A tyrosine on an exposed loop is the landmark of this site on glutathione-dependent peroxiredoxin, a peroxide-reducing enzyme from Alphaproteobacteria. The binder is a nanobody.

Target sequence: MVEIIKAGDSLPDVAVKAIVKDEIKDIKLSLLFADHSLMHPKNKKIVLFSVPGAFTPTCSAKHLPGFLTYASAFKEKKIDDIVCLSVNDPFVMKAWCDANKAGNDIIFIADGNATLSKSIGLTFDGSMYSLGERSQRFAMVLDGLKVEKLFVEKPGVFDVSSAQKVLASLV

Starting nanobody: QLQLVESGGGLVQAGGSMRLSCAASGSISVYNRGWHRQAPGKQRELVAAILGSITHYDDSVKGRFTISRDNTKNTVYLQMNSLKVEDTAVYYCARTKNDLGPPAYWGQGTQVTVSS

Structure prediction before any mutation:
């Protein structure tokens, strides 16, 4: 049984498919979550949220739009990037990003094989809805790969991982 | 305040048909609705669910039962055909809090009895 990640732990430095400014990239998380403009890379401060699936009702109607609405407020709180994680292939994630015009505000991670989601113990069985194995709904505040804050929803709930709740947690 | 009210249960002969209805009161629900059943001495089990246009059926009822919804009446239906004695149970309608996750709101149940 994979242990559930907790605050103080680090994300594994796995390679992911990410949509960054409308381009699909293969990149390790350590590189994606660091600023490489200097000789010594500096960790980024990241807000990551995970959804059970692109185009699903709550994700499209509430979770993603909330982070888009508050994108500027997160920047004012010194968050470098907002990242959306979902167990979907990169074609679906790109389409969802485009449908929401989110390419300039949010980086999307297409965790289509659920590798990252499984490694942190935050999956659920979506077989009843023909979703297969999916990531749970949660949010994190990250310093590079290190998890500083973690907000995991109980099944079927949308509350603690919302943009507004995560923003309120920042000093 | 959300209330779920089942109707349509009763006694039916094996091979017969029956339609259950679940009306929701209060605000209109367009999210995940479902039917569960509990036979004597058994745990409550999912029978069918509907999320938007996506339906799901337990294998034991697939091909015989059909879940549908009428959004103008805020009502979900379970059409049960080719009923078997094994379908005898109390049938509960249910709703999740959001589009996914376990049931959070339940009706009081309606008895379906299938006689041989």

Every structure and outcome here comes from structure prediction, with no binding measured. Numbering runs sequentially along each chain, not by an antibody scheme. Target residues are labelled as such; all others belong to the nanobody.

At the start, Asn32, Leu51 and Leu100 surround the landmark, target Tyr129, while Leu46 and His56 lie against target Met128. Each mutant is made from and compared with the incumbent, the best design so far.

Problem: How does p.Ile54Trp/p.Leu100Tyr, which puts aromatic rings in CDR2 and CDR3, compare with the start?

Solution: It ranks lower. Ile54 only grazes target Tyr129, while Leu100 nestles against target Pro52 and Tyr129. The mutant cannot be placed reliably, so crowding by the larger rings is only a possible cause.

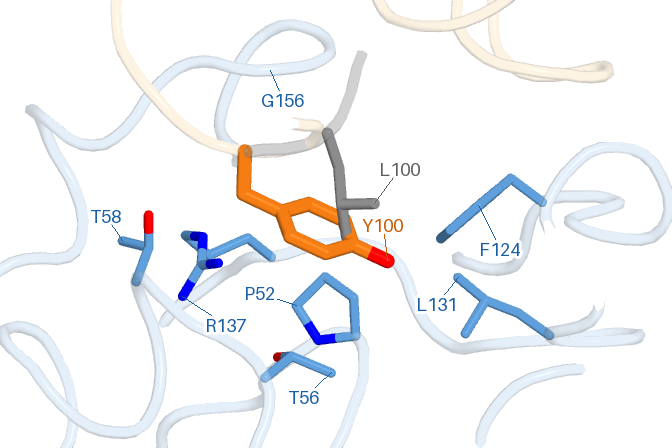
The p.Leu100Tyr swap, with the old side chain gray, the new one orange and target residues, including Pro52, Thr56 and Leu131, blue. Throughout, dashed lines are the polar contacts of just the one model drawn; only those that persist from model to model count as bonds in the text.

Problem: What does p.Leu51Tyr/p.Asp99Lys do, in the same loops?

Solution: It is predicted to impair binding. Leu51 rests on target Tyr129, and Asp99 hydrogen-bonds to target Thr58, including its backbone. No dependable pose emerges. Lysine cannot accept hydrogen bonds as aspartate does, which may contribute.

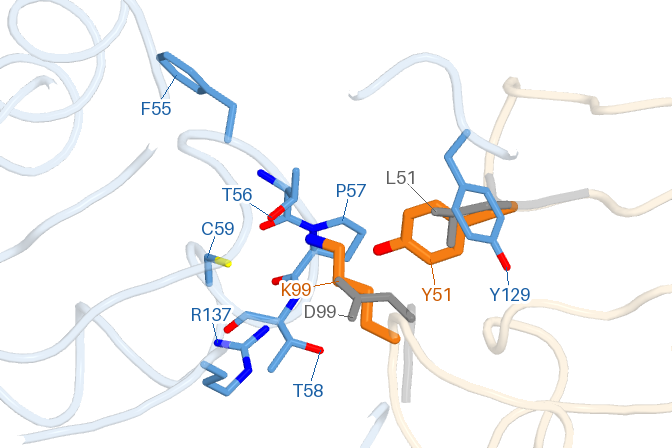
The p.Leu51Tyr/p.Asp99Lys mutant overlaid on the incumbent's pose, near target Thr58, Tyr129 and Arg137.

Problem: How does the CDR3 pair p.Leu100Ile/p.Pro102His fare?

Solution: It underperforms in silico. Leu100 meets target Pro52 and Tyr129, and Pro102 lies against target Pro155. The mutant's placement is uncertain; earlier branching at 100 or losing the rigid proline could disturb these nonpolar contacts.

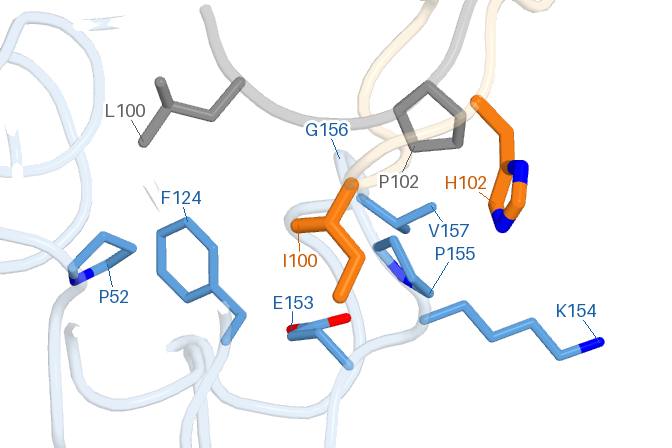
The p.Leu100Ile/p.Pro102His mutant on the incumbent's pose, with target Pro52, Phe124 and Pro155.

Problem: Does p.Leu51Trp/p.Lys97Leu, in CDR2 and CDR3, help or hurt?

Solution: It is expected to hurt, leaving the start as incumbent. Leu51 contacts target Tyr129, whereas Lys97 merely brushes target Gly156 and Val157. Tryptophan may be too bulky, but there is no trustworthy pose to check.

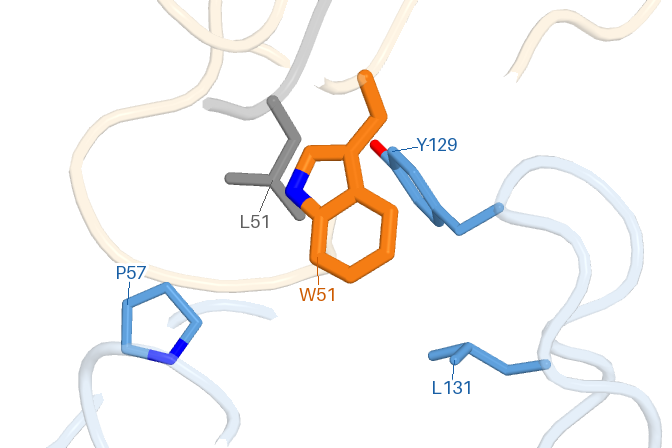
The p.Leu51Trp swap beside target Pro57, Tyr129 and Leu131.

Problem: What follows from p.Asn32Gly/p.Leu100Phe, in CDR1 and CDR3?

Solution: A large predicted gain, and both swaps carry forward. Gly32 gives up asparagine's hydrogen bond and most of its contact with target Tyr129. Phe100 keeps leucine's partners, adds target Thr56 and Leu131, and forms a backbone-to-backbone hydrogen bond with target Gly156. Fuller packing or the room freed by glycine could be responsible.

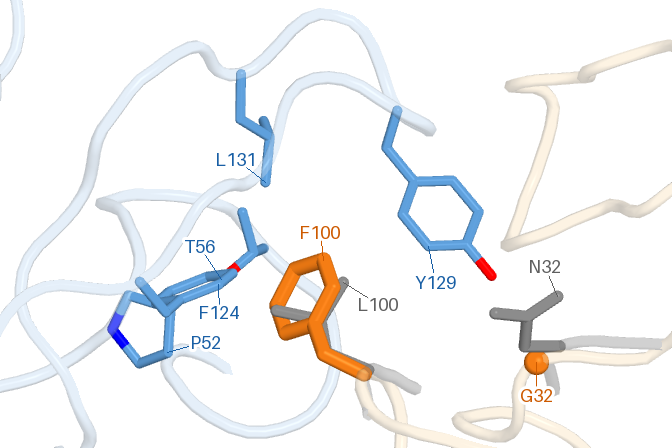
The p.Asn32Gly/p.Leu100Phe swaps among target Pro52, Thr56, Tyr129 and Leu131.

Problem: Where does p.Leu51Arg/p.Asn98Leu, in CDR2 and CDR3, rank against this incumbent?

Solution: Far lower. Leu51 now touches target Pro57 and Tyr129, and Asn98 hydrogen-bonds to target Thr58 and Gly156. The mutant has no reliable placement. Adding charge to a nonpolar contact and removing a polar side chain near the threonine are both plausible costs.

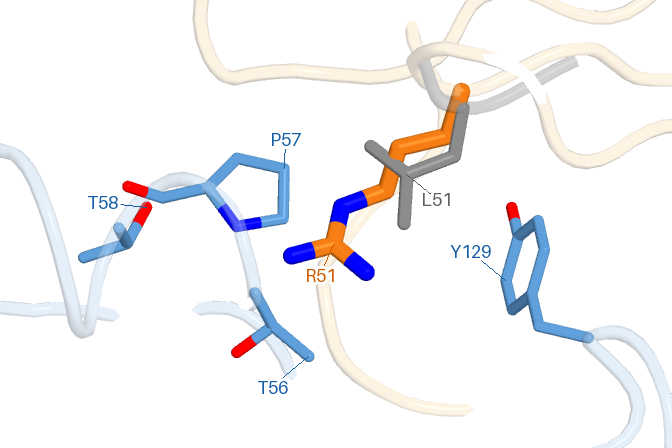
The p.Leu51Arg swap overlaid on the incumbent's pose, near target Pro57 and Tyr129.

Problem: What is the effect of p.His56Trp/p.Pro102Leu, also in CDR2 and CDR3?

Solution: It is predicted to impair binding severely. His56 lies against target Met128 and hydrogen-bonds to its backbone, while Pro102 meets target Pro155. The mutant docks differently: Trp56 sits on target Lys154 and Pro155, and Leu102 only skims target Gly156 and Phe158. New contacts can thus signal a displaced binder.

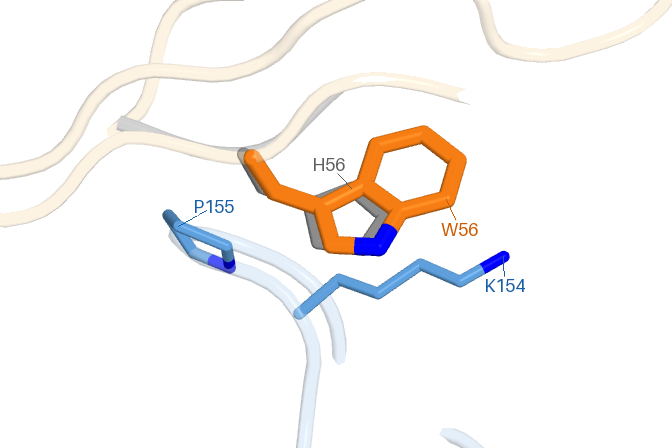
The p.His56Trp swap by target Lys154 and Pro155, with the incumbent overlaid on the new pose.

Problem: How does p.Asp99Thr/p.Gly101Leu, within CDR3, perform?

Solution: It underperforms badly in silico, with no credible pose. Asp99 hydrogen-bonds to target Thr58 and forms a salt bridge with target Arg137, which neutral threonine cannot do. Gly101 hardly touches the target, but its flexibility may matter to the loop.

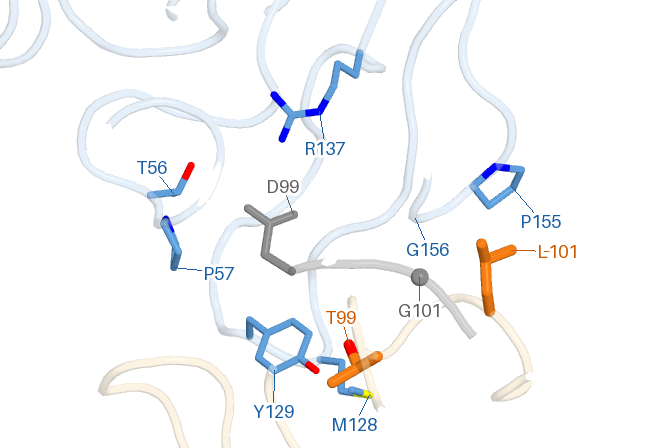
The p.Asp99Thr/p.Gly101Leu mutant on the incumbent's pose, with target Pro57, Arg137 and Pro155.

Problem: What should be expected of p.Leu51Tyr/p.Asp99Ala?

Solution: A large predicted loss. Alanine removes the carboxylate that engages target Thr58 and Arg137, and tyrosine enlarges the side chain facing target Pro57 and Tyr129. The mutant's position is unresolved, and either swap could be to blame.

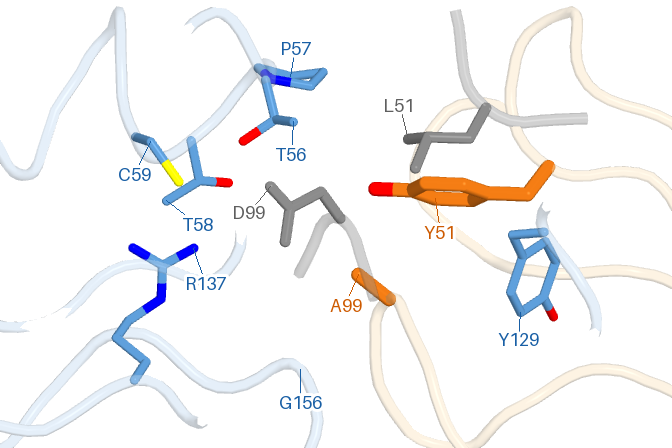
The p.Leu51Tyr/p.Asp99Ala swaps near target Thr58, Tyr129 and Arg137.

Problem: How does adding acids to CDR1 and CDR3 with p.Val30Asp/p.Asn98Glu work out?

Solution: The mutant ranks higher and becomes the incumbent. Asp30 touches target Pro57, as valine does. Glu98 keeps a hydrogen bond to target Thr58, lies along target Gly156, Val157 and Phe158, and gains a salt bridge with target Lys62, though the backbone bond to that glycine lapses. Its reach and charge are a likely explanation, but the swaps are not tested apart.

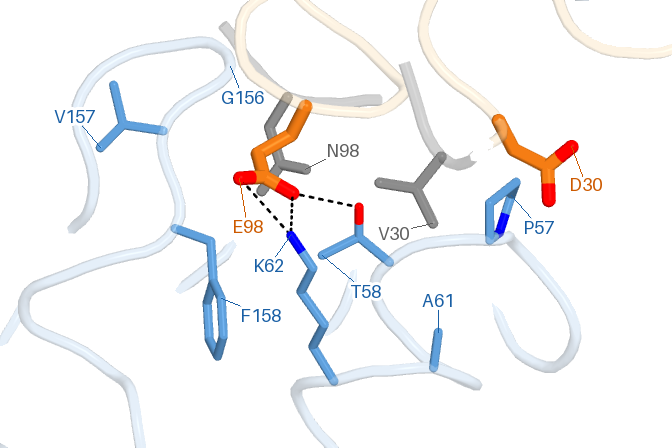
The p.Val30Asp/p.Asn98Glu swaps with target Pro57, Thr58, Lys62 and Phe158.

Problem: Does the CDR2 pair p.Leu51Phe/p.His56Gly help or hurt?

Solution: It is expected to hurt greatly. Phe51 keeps target Tyr129 and adds target Pro57, but Gly56 nearly loses target Met128. CDR3 contacts shift too: some appear, while Glu98 stops packing against target Gly156 and Phe158. Uncovering the methionine may outweigh the additions.

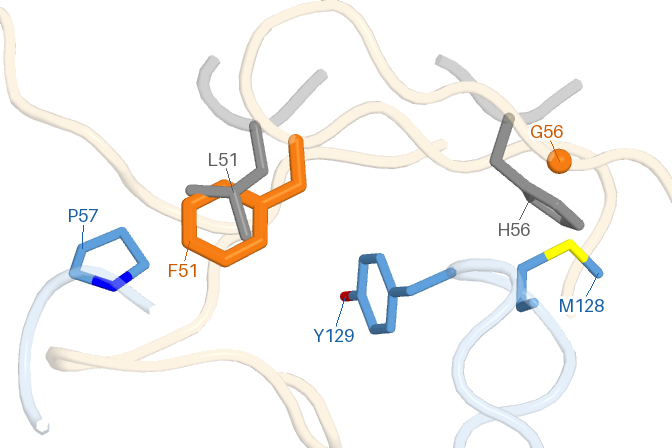
The p.Leu51Phe/p.His56Gly swaps beside target Pro57, Met128 and Tyr129.

Problem: Where does p.Arg33Met/p.Pro102Arg, in CDR1 and CDR3, rank?

Solution: It ranks lower. Neither residue at 33 holds a lasting contact with the target, and Arg102 forfeits proline's packing against target Pro155. That loss is the visible candidate, though an indirect effect of Met33 remains possible.

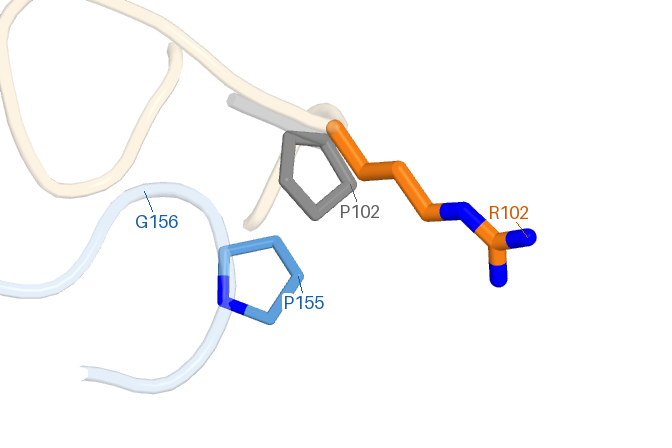
The p.Pro102Arg swap near target Pro155 and Gly156.

Problem: What happens when p.Ser53Gly/p.His56Gly puts glycines in CDR2?

Solution: A large predicted loss results. Position 53 has no consistent target contact before or after. Gly56 again scarcely reaches target Met128, and although Ala49 now meets that methionine, it seems a poor substitute for histidine. A looser loop may add to the cost.

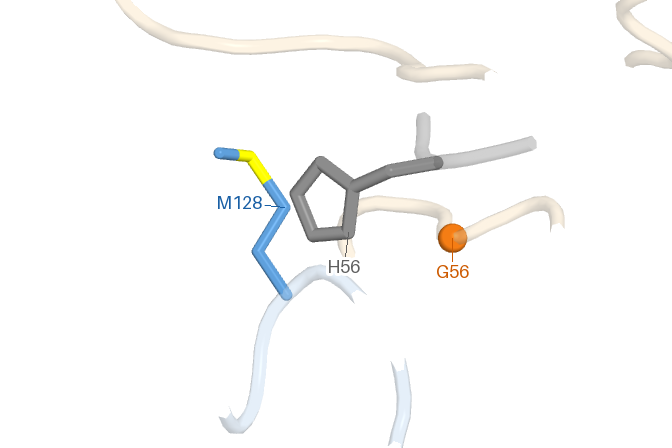
The p.His56Gly swap beside target Met128.

Problem: How does the hydrophobic pair p.His56Leu/p.Asp99Phe fare?

Solution: It ranks far lower. His56 covers target Met128, and Asp99 fits against target Pro57 and hydrogen-bonds to target Thr58. Neither new side chain can hydrogen-bond, which may be why no convincing pose appears.

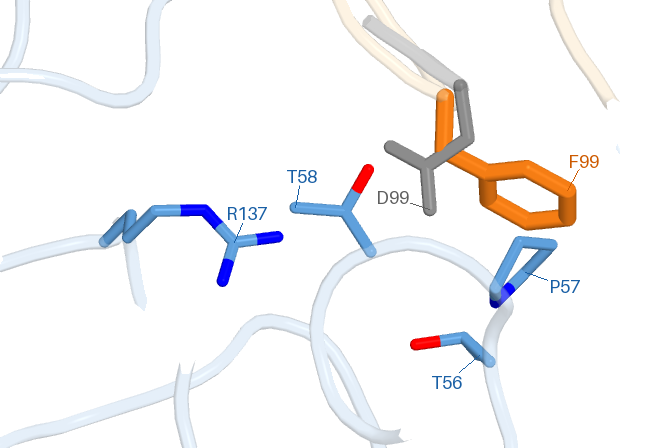
The p.Asp99Phe swap overlaid on the incumbent's pose, with target Pro57, Thr58 and Arg137.

Problem: What does p.Asp30Met/p.Phe100Leu do, in CDR1 and CDR3?

Solution: It is predicted to improve binding, and both swaps are kept. Where Asp30 meets only target Pro57, Met30 extends along the helix to target Thr58, Ala61 and Lys62. Leu100 loses target Thr56 but holds target Pro52, Tyr129 and Leu131. Ala49 also gains target Tyr129, and the backbone of Asp99 bonds to target Thr58. Methionine's long, flexible chain plausibly helps, and a ring at 100 appears dispensable.

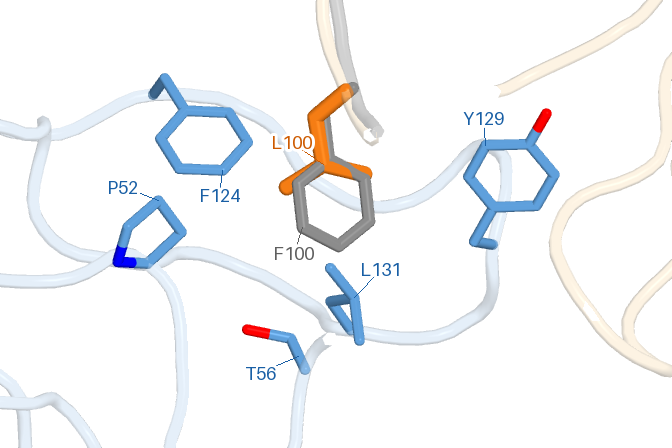
The p.Phe100Leu swap among target Pro52, Thr56, Tyr129 and Leu131.

Problem: How does p.Leu100Phe/p.Gly101Leu, within CDR3, compare?

Solution: It underperforms in silico. Phe100 regains target Thr56. Whereas Gly101 only brushes target Gly156, Leu101 reaches target Met128 and bonds through its backbone to target Tyr129. However, Ala49 leaves that tyrosine, His56 loses its hydrogen bond to target Met128, and Asp99's backbone loses its bond to target Thr58. Since earlier incumbents carry Phe100, suspicion leans toward Leu101.

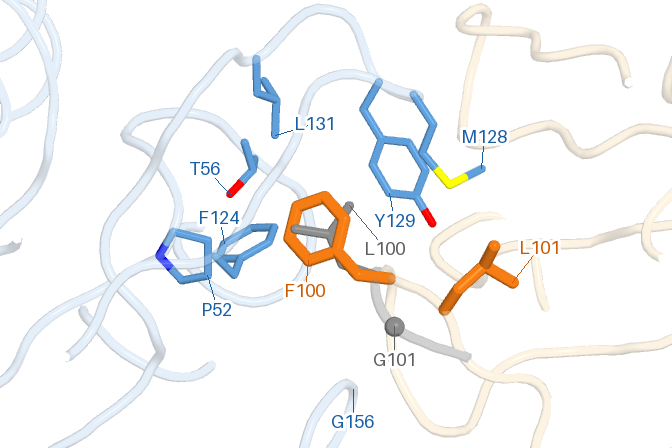
The p.Leu100Phe/p.Gly101Leu swaps with target Thr56, Met128 and Tyr129.

Problem: What comes of p.Ile50Trp/p.Pro102Met, in CDR2 and CDR3?

Solution: The swaps are expected to hurt substantially. Ile50 only grazes target Tyr129, while Pro102 rests on target Pro155. The mutant cannot be positioned with confidence; tryptophan might distort CDR2, or methionine might fail to hold CDR3 in shape.

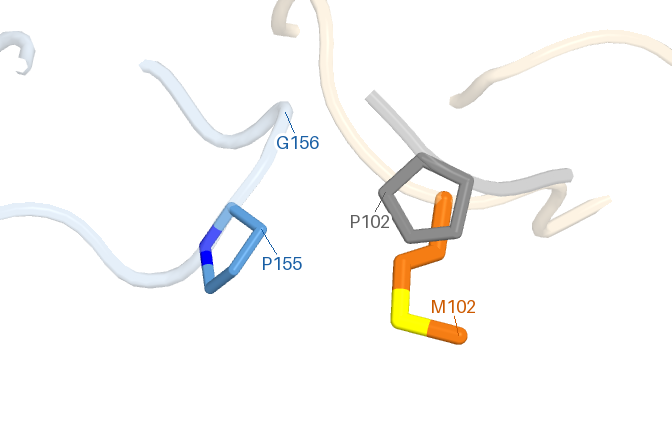
The p.Pro102Met swap overlaid on the incumbent's pose, near target Pro155 and Gly156.

The best design overall is the p.Asp30Met/p.Phe100Leu mutant, which differs from the start by p.Val30Met/p.Asn32Gly/p.Asn98Glu. It ranks far higher than the start, and its interface is predicted with confidence.

Final nanobody: QLQLVESGGGLVQAGGSMRLSCAASGSISMYGRGWHRQAPGKQRELVAAILGSITHYDDSVKGRFTISRDNTKNTVYLQMNSLKVEDTAVYYCARTKEDLGPPAYWGQGTQVTVSS

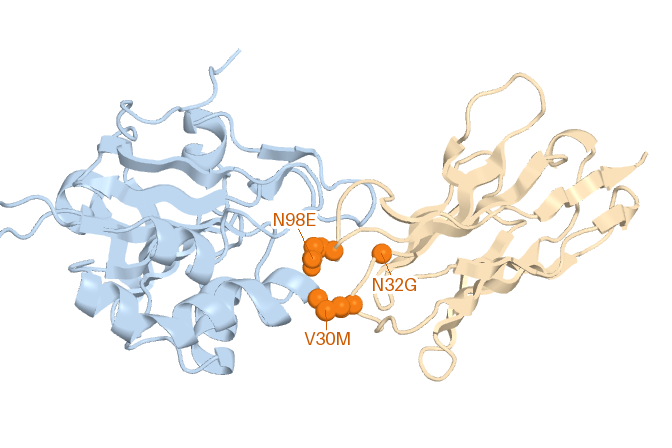
The final complex, with the target pale blue, the nanobody pale orange and side chains that differ from the start as orange spheres.

The predictions favor a CDR3 that combines acidic and nonpolar side chains. Glu98 and Asp99 hydrogen-bond to target Thr58 and pair with target Lys62 and Arg137, respectively. Leucine or phenylalanine at 100 fits among target Pro52, Tyr129 and Leu131, and Pro102 meets target Pro155. Outside CDR3, they favor a long nonpolar Met30 along the target helix, a medium-sized Leu51 against target Tyr129, and His56 on target Met128, with glycine accepted at 32.

Because the swaps come in pairs, each individual preference is an inference. On that footing, the predictions argue against replacing His56, Asp99 or Pro102, putting an aromatic or positively charged side chain at 51, and filling the place of Gly101 with a bulky residue.